Side-chain chemistry of a minibinder against a HicB family antitoxin

A surface that mixes charged and nonpolar groups poses a double problem: a binder must cover the nonpolar atoms without stripping water from polar groups that are then left unpaired. The site studied here, on a type II toxin-antitoxin system HicB family antitoxin from Enterobacteriaceae, presented such a mixture across several strands, their loops and a helix. All structures and binding outcomes described here were computed, and none was measured.

Target sequence: MKHLKYKGYLGTVEPDFENNILHGNLAFIRDLVTFEAETLADLEREFKTSVDLYLQSCVEDGKEPDAPFKGVFNVRLDPELGTGKRSH

Starting sequence of the 94-residue minibinder: GSVLIKRLMELDGKRYLVFIVKVERKDGTVAIARIHLNLDKYGVPISSPEEAFRHVKVFEEIKKALERAAKMYERHGRKEIAKVLREYLKELEQ

Predicted starting complex, target first:
């Protein structure tokens, strides 16, 4: 499944045909961070901006940013990828 | 309890209105949602969240964006956040 990628975050892409707009959110984190745009090119820009704004807000609030895939590592990855290869 | 916070943020010379919704659950955990709206596409000078609401075109686009966000949060099982957004939208119509 294709996602937008930036600074280790993943972004979803979902069309809303009723309103002729594209929606997205940061995937696989606890906070719901959403963005929208009228074109795919603009959506990618809004995604990157949303990541940067999320990180900036976390710093200002003293909150540690959520990391993608926290708690889902064993479900969505090939068992070979999930077997502690990060021994270093 | 629940709260909605509005912030005007600037990143790379572009202005964003950010809505942060926090809802405390019965088990003490907090659901958080963040909605980022690009203000620069409207071409108006805005220096505070309250000023954004005073521009008719911007205000209408904010309402539409919050309505879309409420629908999206409901689809993703976050009805408590969608409820806060819808109640806020009703307050804006007063």
């Amino acid at each position: 499944m294709k996602h937008l990628k930036y600074k280790g975050y993943l972004g979803t892409v979902e069309p809303d045909f009723e309103n002729n707009i594209l929606h997205g959110n940061l995937a696989f984190i606890r906070d719901l961070v959403t963005f929208e745009a009228e074109t795919l090119a603009d959506l990618e820009r809004e995604f990157k901006t949303s990541v940067d704004l999320y990180l900036q807000s976390c710093v200002e609030d003293g909150k540690e940013p959520d990391a993608p895939f926290k708690g889902v590592f064993n479900v969505r990855l090939d068992p070979e990828l999930g077997t502690g290869k990060r021994s270093h | 309890g629940s709260v909605l916070i509005k912030r005007l943020m600037e990143l790379d010379g572009k202005r964003y209105l950010v809505f942060i919704v926090k809802v405390e659950r019965k088990d003490g955990t907090v659901a958080i949602a963040r909605i980022h709206l690009n203000l620069d596409k409207y071409g108006v000078p805005i220096s505070s969240p309250e000023e954004a609401f005073r521009h008719v075109k911007v205000f209408e686009e904010i309402k539409k964006a919050l309505e879309r966000a409420a629908k999206m949060y409901e689809r993703h099982g976050r009805k408590e956040i969608a409820k806060v957004l819808r109640e806020y939208l009703k307050e804006l119509e007063q």

Each round altered the running best, initially the starting design. Round 1 changed A to L at position 33 and R to V at position 68. A33, in the binder's third strand, had rested against target L32, while R68, in its second helix, had touched target N19, I21 and H23 and formed a salt bridge with E36. The prediction was that these changes rendered the binder less potent, and they were dropped. No reliable binding geometry emerged, leaving the cause unresolved.

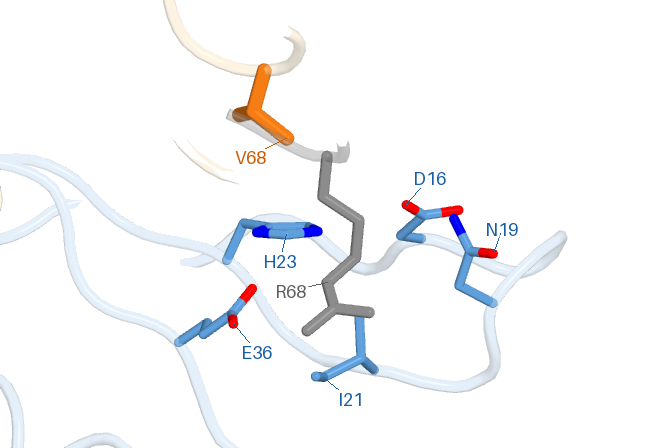
R to V at binder position 68 near target N19, I21, H23 and E36, with the old side chain gray, the new one orange and target residues blue. Each close-up shows one of several predicted models, with close polar atoms joined by dashes; only those that persist from model to model count as bonds in the text.

Round 2 changed R to F at position 7, in the first strand, and R to M at position 68. These arginines had paired with target D61 and E36, respectively. With both changes in place, the target was predicted to be engaged worse than by the running best. The binder could not be placed with confidence, though losing charges that complemented acidic residues was a plausible cause.

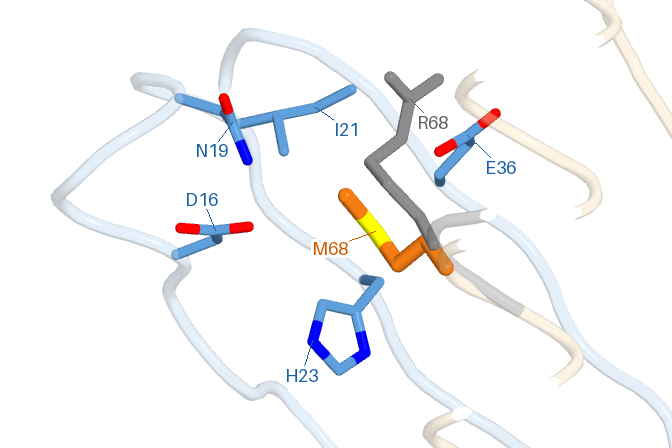
R to M at binder position 68, near target N19, I21, H23 and E36.

Round 3 changed H to N at position 36 and R to H at position 75. H36, in the third strand, had hydrogen-bonded to target S50 and touched L53; R75, in the second helix, had paired with target E14. Together, the changes left the predicted interaction about the same and were not kept. N36 preserved the hydrogen bond and the L53 contact, while H75 found no steady partner, suggesting that this salt bridge was dispensable.

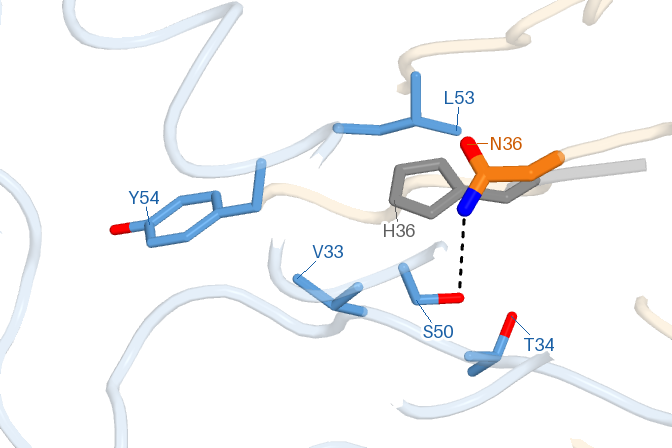
H to N at binder position 36, near target S50 and L53.

Round 4 changed N to P at position 38, where the third-strand asparagine had hydrogen-bonded to target E46. When binding was computed, the change neither helped nor hurt appreciably, and the running best stood. Proline made no persistent contact and the binder sat differently, obscuring the value of the lost bond.

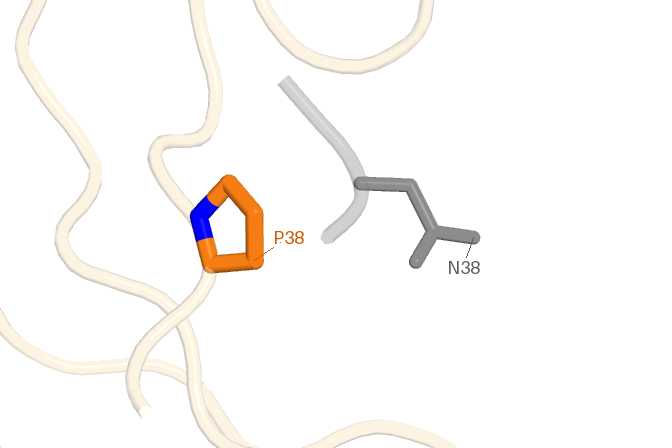
N to P at binder position 38, with the old binder laid onto the new pose.

Round 5 changed Y to V at position 16, where the second-strand tyrosine had lain against T49 and L53 of the target helix. The modelled complex was likely looser than with the running best. Its geometry was uncertain, but valine may have been too short to reach this patch.

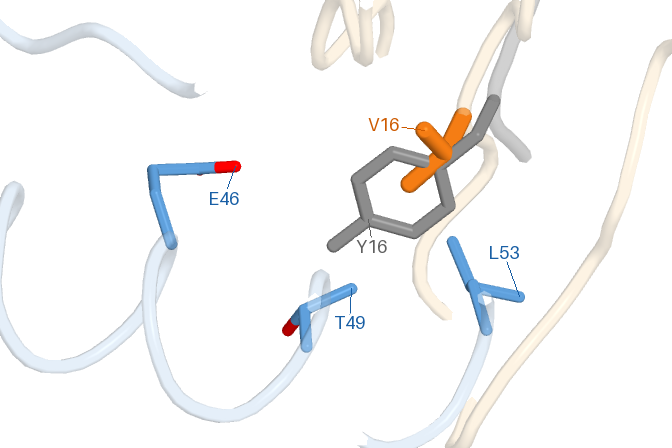
Y to V at binder position 16, near target E46, T49 and L53.

Round 6 changed R to Y at position 78, a loop position in contact with target L32. The result was a better predicted binder, which became the running best. Y78 also lay against L32, and binder Y73 gained a hydrogen bond to that residue's backbone. An aromatic ring probably suited the leucine better than a flexible, charged side chain.

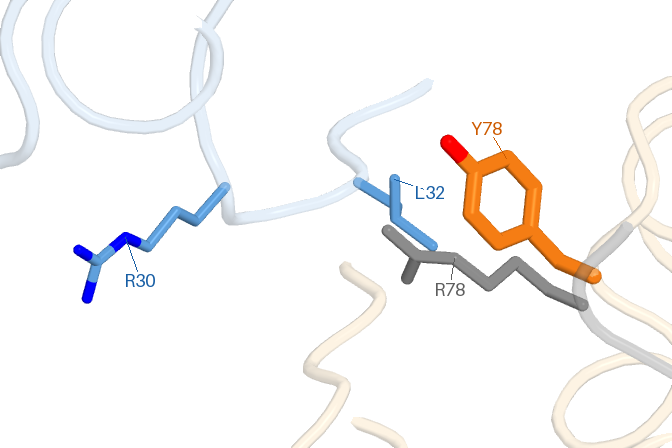
R to Y at binder position 78, near target R30 and L32.

Round 7 changed R to N at position 7 and E to L at position 10, both in the first strand. R7 had hydrogen-bonded to target S57 and paired with D61, whereas E10 had only grazed target Q56. The changes appeared to lower predicted potency and were discarded. N7 held no steady contact and L10 remained marginal, casting suspicion on the loss of arginine.

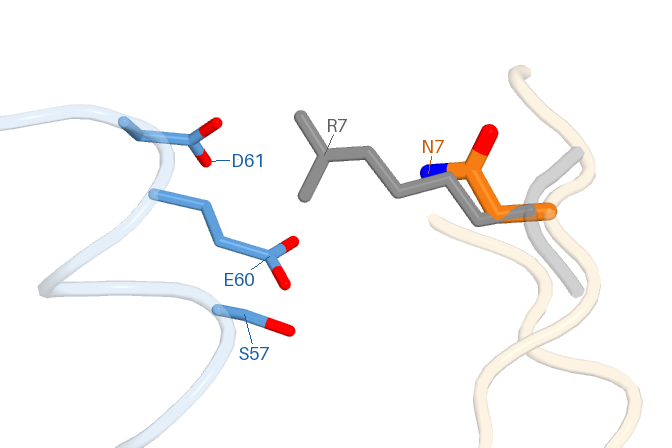
R to N at binder position 7, near target S57, E60 and D61.

Round 8 changed only R to T at position 7, again replacing the partner of target S57 and D61. With threonine in place, modelled engagement was worse than for the running best. T7 made no lasting contact, supporting the inference that this acidic end of the target helix called for a long, positive side chain.

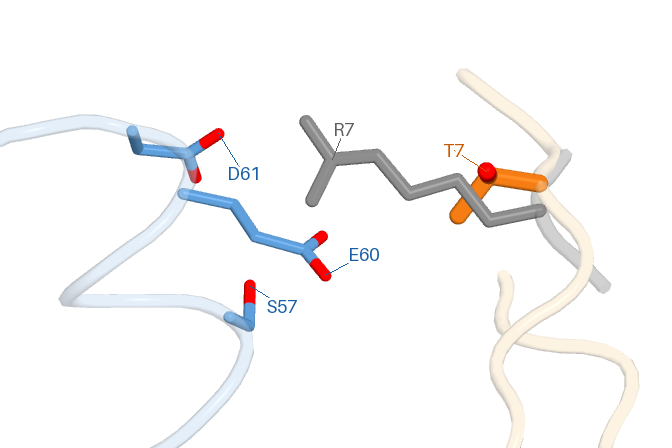
R to T at binder position 7, near target S57, E60 and D61.

Round 9 changed I to P at position 32, where the third strand had touched target D31 and bonded backbone to backbone with L32. The change weakened the predicted interaction. That backbone bond survived, but the D31 contact disappeared, as did the salt bridge from binder R34 to D31 and the hydrogen bond from binder Y73 to L32. Proline's rigid ring may have distorted the strand.

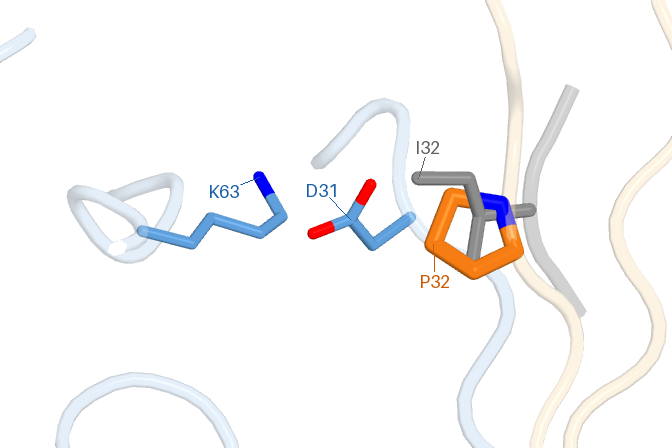
I to P at binder position 32, near target D31 and K63.

Round 10 changed L to A at position 11 and R to E at position 68. L11, in the first strand, had covered target T49, D52 and L53, and R68 had paired with target E36. On evaluation, the changes greatly hurt predicted binding. No dependable structure resulted; lost nonpolar coverage and repulsion from E36 could each have contributed.

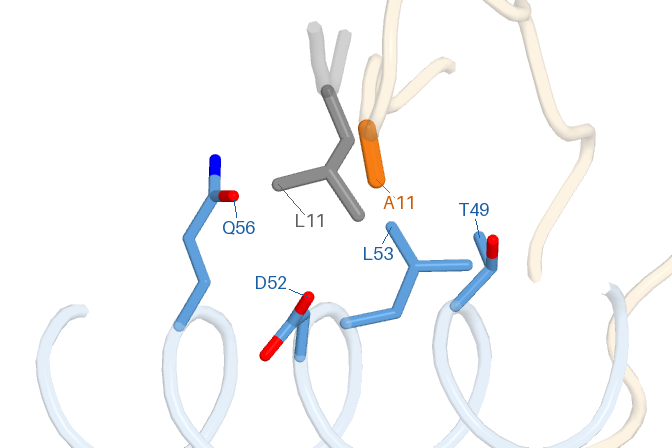
L to A at binder position 11, near target T49, D52 and L53.

Round 11 changed E to S at position 10 and R to Y at position 34. E10 had grazed target Q56. R34, in the third strand, had paired with target D31, hydrogen-bonded to S57, touched V33 and Y54, and made backbone bonds with L32 and T34. The complex was predicted to be far tighter, and this variant became the running best. Y34 kept the backbone bonds and nestled against target D31, V33, Y54 and S57, while S10 stayed peripheral. The ring's fit in this partly nonpolar recess was the likelier explanation, although neither change was tested alone.

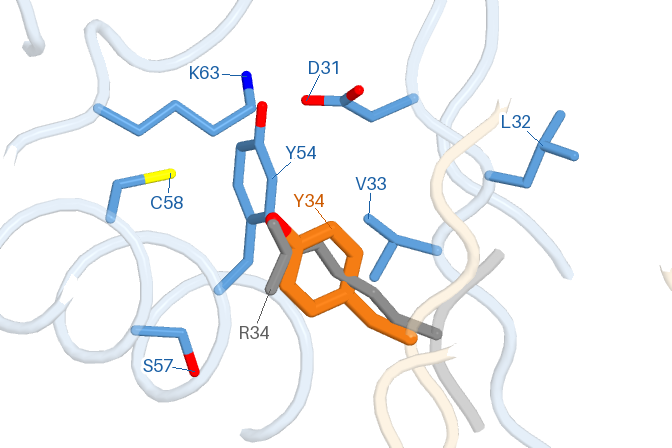
R to Y at binder position 34, near target D31, V33, Y54 and S57.

Round 12 changed I to L at position 20 and Y to F at position 73. I20, in the second strand, had brushed target S57 and D61; Y73, in the second helix, had contacted target L32 and T34 and bonded to the L32 backbone. The outcome was essentially no change in predicted binding, and the running best stood. L20 remained marginal and F73 kept the packing without the hydrogen bond, implying that the hydroxyl mattered little.

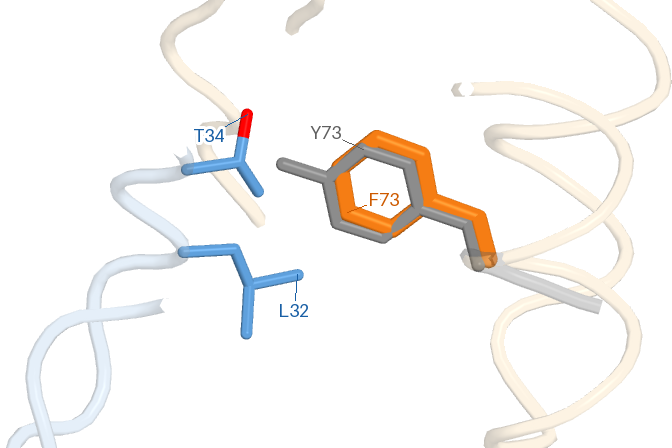
Y to F at binder position 73, near target L32 and T34.

Round 13 changed M to Y at position 72 and I to L at position 81. M72, in the second helix, had touched target T34, while I81, in the third, had scarcely reached target L32. The changes were predicted to render the binder more potent, and both were carried forward. Y72 spread across target E14, H23, G24, N25 and T34, hydrogen-bonding to N25, and binder K71 reached target E18. L81 stayed peripheral, so the broader coverage of the target strands was a plausible, though unisolated, cause.

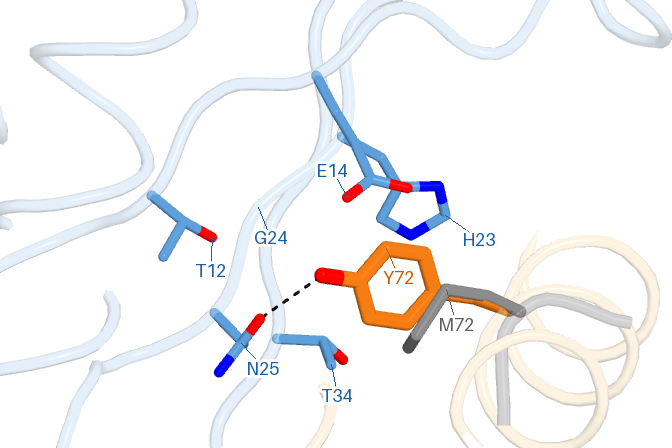
M to Y at binder position 72, near target E14, H23, G24, N25 and T34.

Round 14 changed H to K at position 36 and H to Y at position 76. H36 had hydrogen-bonded to target E46 and touched T49, S50 and L53; H76, in the second helix, had bonded to target E14. With these changes, predicted engagement was far worse than for the running best. K36 gained a salt bridge with E46, but Y76 lost the E14 bond, and binder K71 and Y72 lost contacts. Burying a charge or displacing the helix may have outweighed the new pairing.

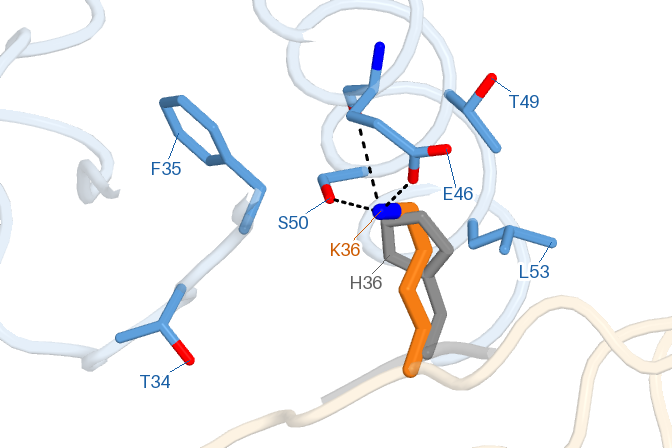
H to K at binder position 36, near target E46, T49, S50 and L53.

Round 15 changed H to Y at position 36 and Y to T at position 72, replacing the hydrogen-bond partners of target E46 and N25, respectively. Their joint effect was to weaken the computed interaction. Y36 touched target V33, L53 and Y54 and bonded to S57, while T72 hardly reached target H23 and T34. Either the redirected ring or the uncovered strands could have been responsible.

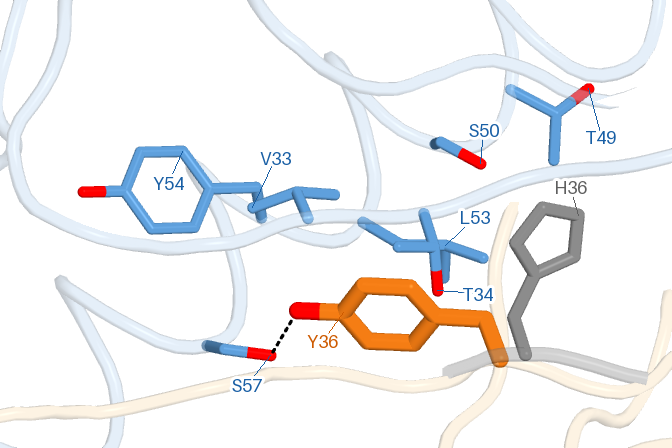
H to Y at binder position 36, near target V33, L53, Y54 and S57.

Round 16 changed I to M at position 20 and Y to N at position 73. I20 had brushed target S57 and D61, and Y73 had rested on target L32. Binding, as modelled, suffered greatly. M20 remained marginal and N73 still touched L32, but binder K71 and Y72 lost contact with target E18 and E14, respectively. A small amide may have suited the leucine poorly, though the contacts did not fully explain so large a loss.

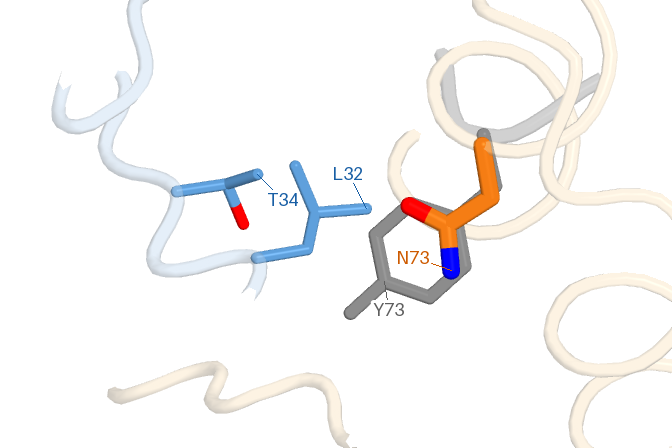
Y to N at binder position 73, near target L32 and T34.

The best design overall came from round 13. It carried S10, Y34, Y72, Y78 and L81, had a confidently modelled interface, and was predicted to bind far better than the start.

Final sequence: GSVLIKRLMSLDGKRYLVFIVKVERKDGTVAIAYIHLNLDKYGVPISSPEEAFRHVKVFEEIKKALERAAKYYERHGYKELAKVLREYLKELEQ

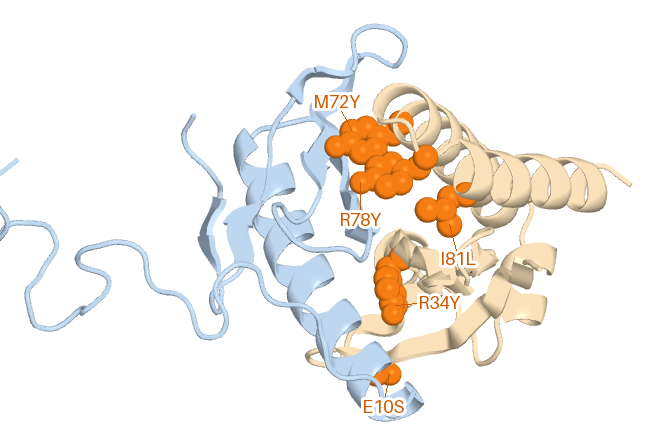
The whole final complex, with the target pale blue, the binder pale orange and side chains that differ from the start as orange spheres.

The predictions favored a binder whose third strand paired with the backbone of target L32 and T34, surrounded by aromatic side chains: Y34 against target V33 and Y54, Y72 across the target strands, and Y78 with tyrosine or phenylalanine at position 73 over target L32. Of these, only Y78 was tested alone. Binder M9, L11 and Y16 supplied bulky, largely nonpolar cover around target L53, while position 36 appeared to suit a compact hydrogen-bonding residue such as histidine or asparagine. Long, positive side chains were favored at the acidic margins, where binder R7 met target E60 and D61 and binder R68 met target E36. The predictions argued against short polar residues at position 7, valine at 16 and proline at 32. Less certainly, because the changes came in pairs, they also disfavored small residues at 11, 72 and 73, lysine or tyrosine at 36, and removing or reversing the charge at 68.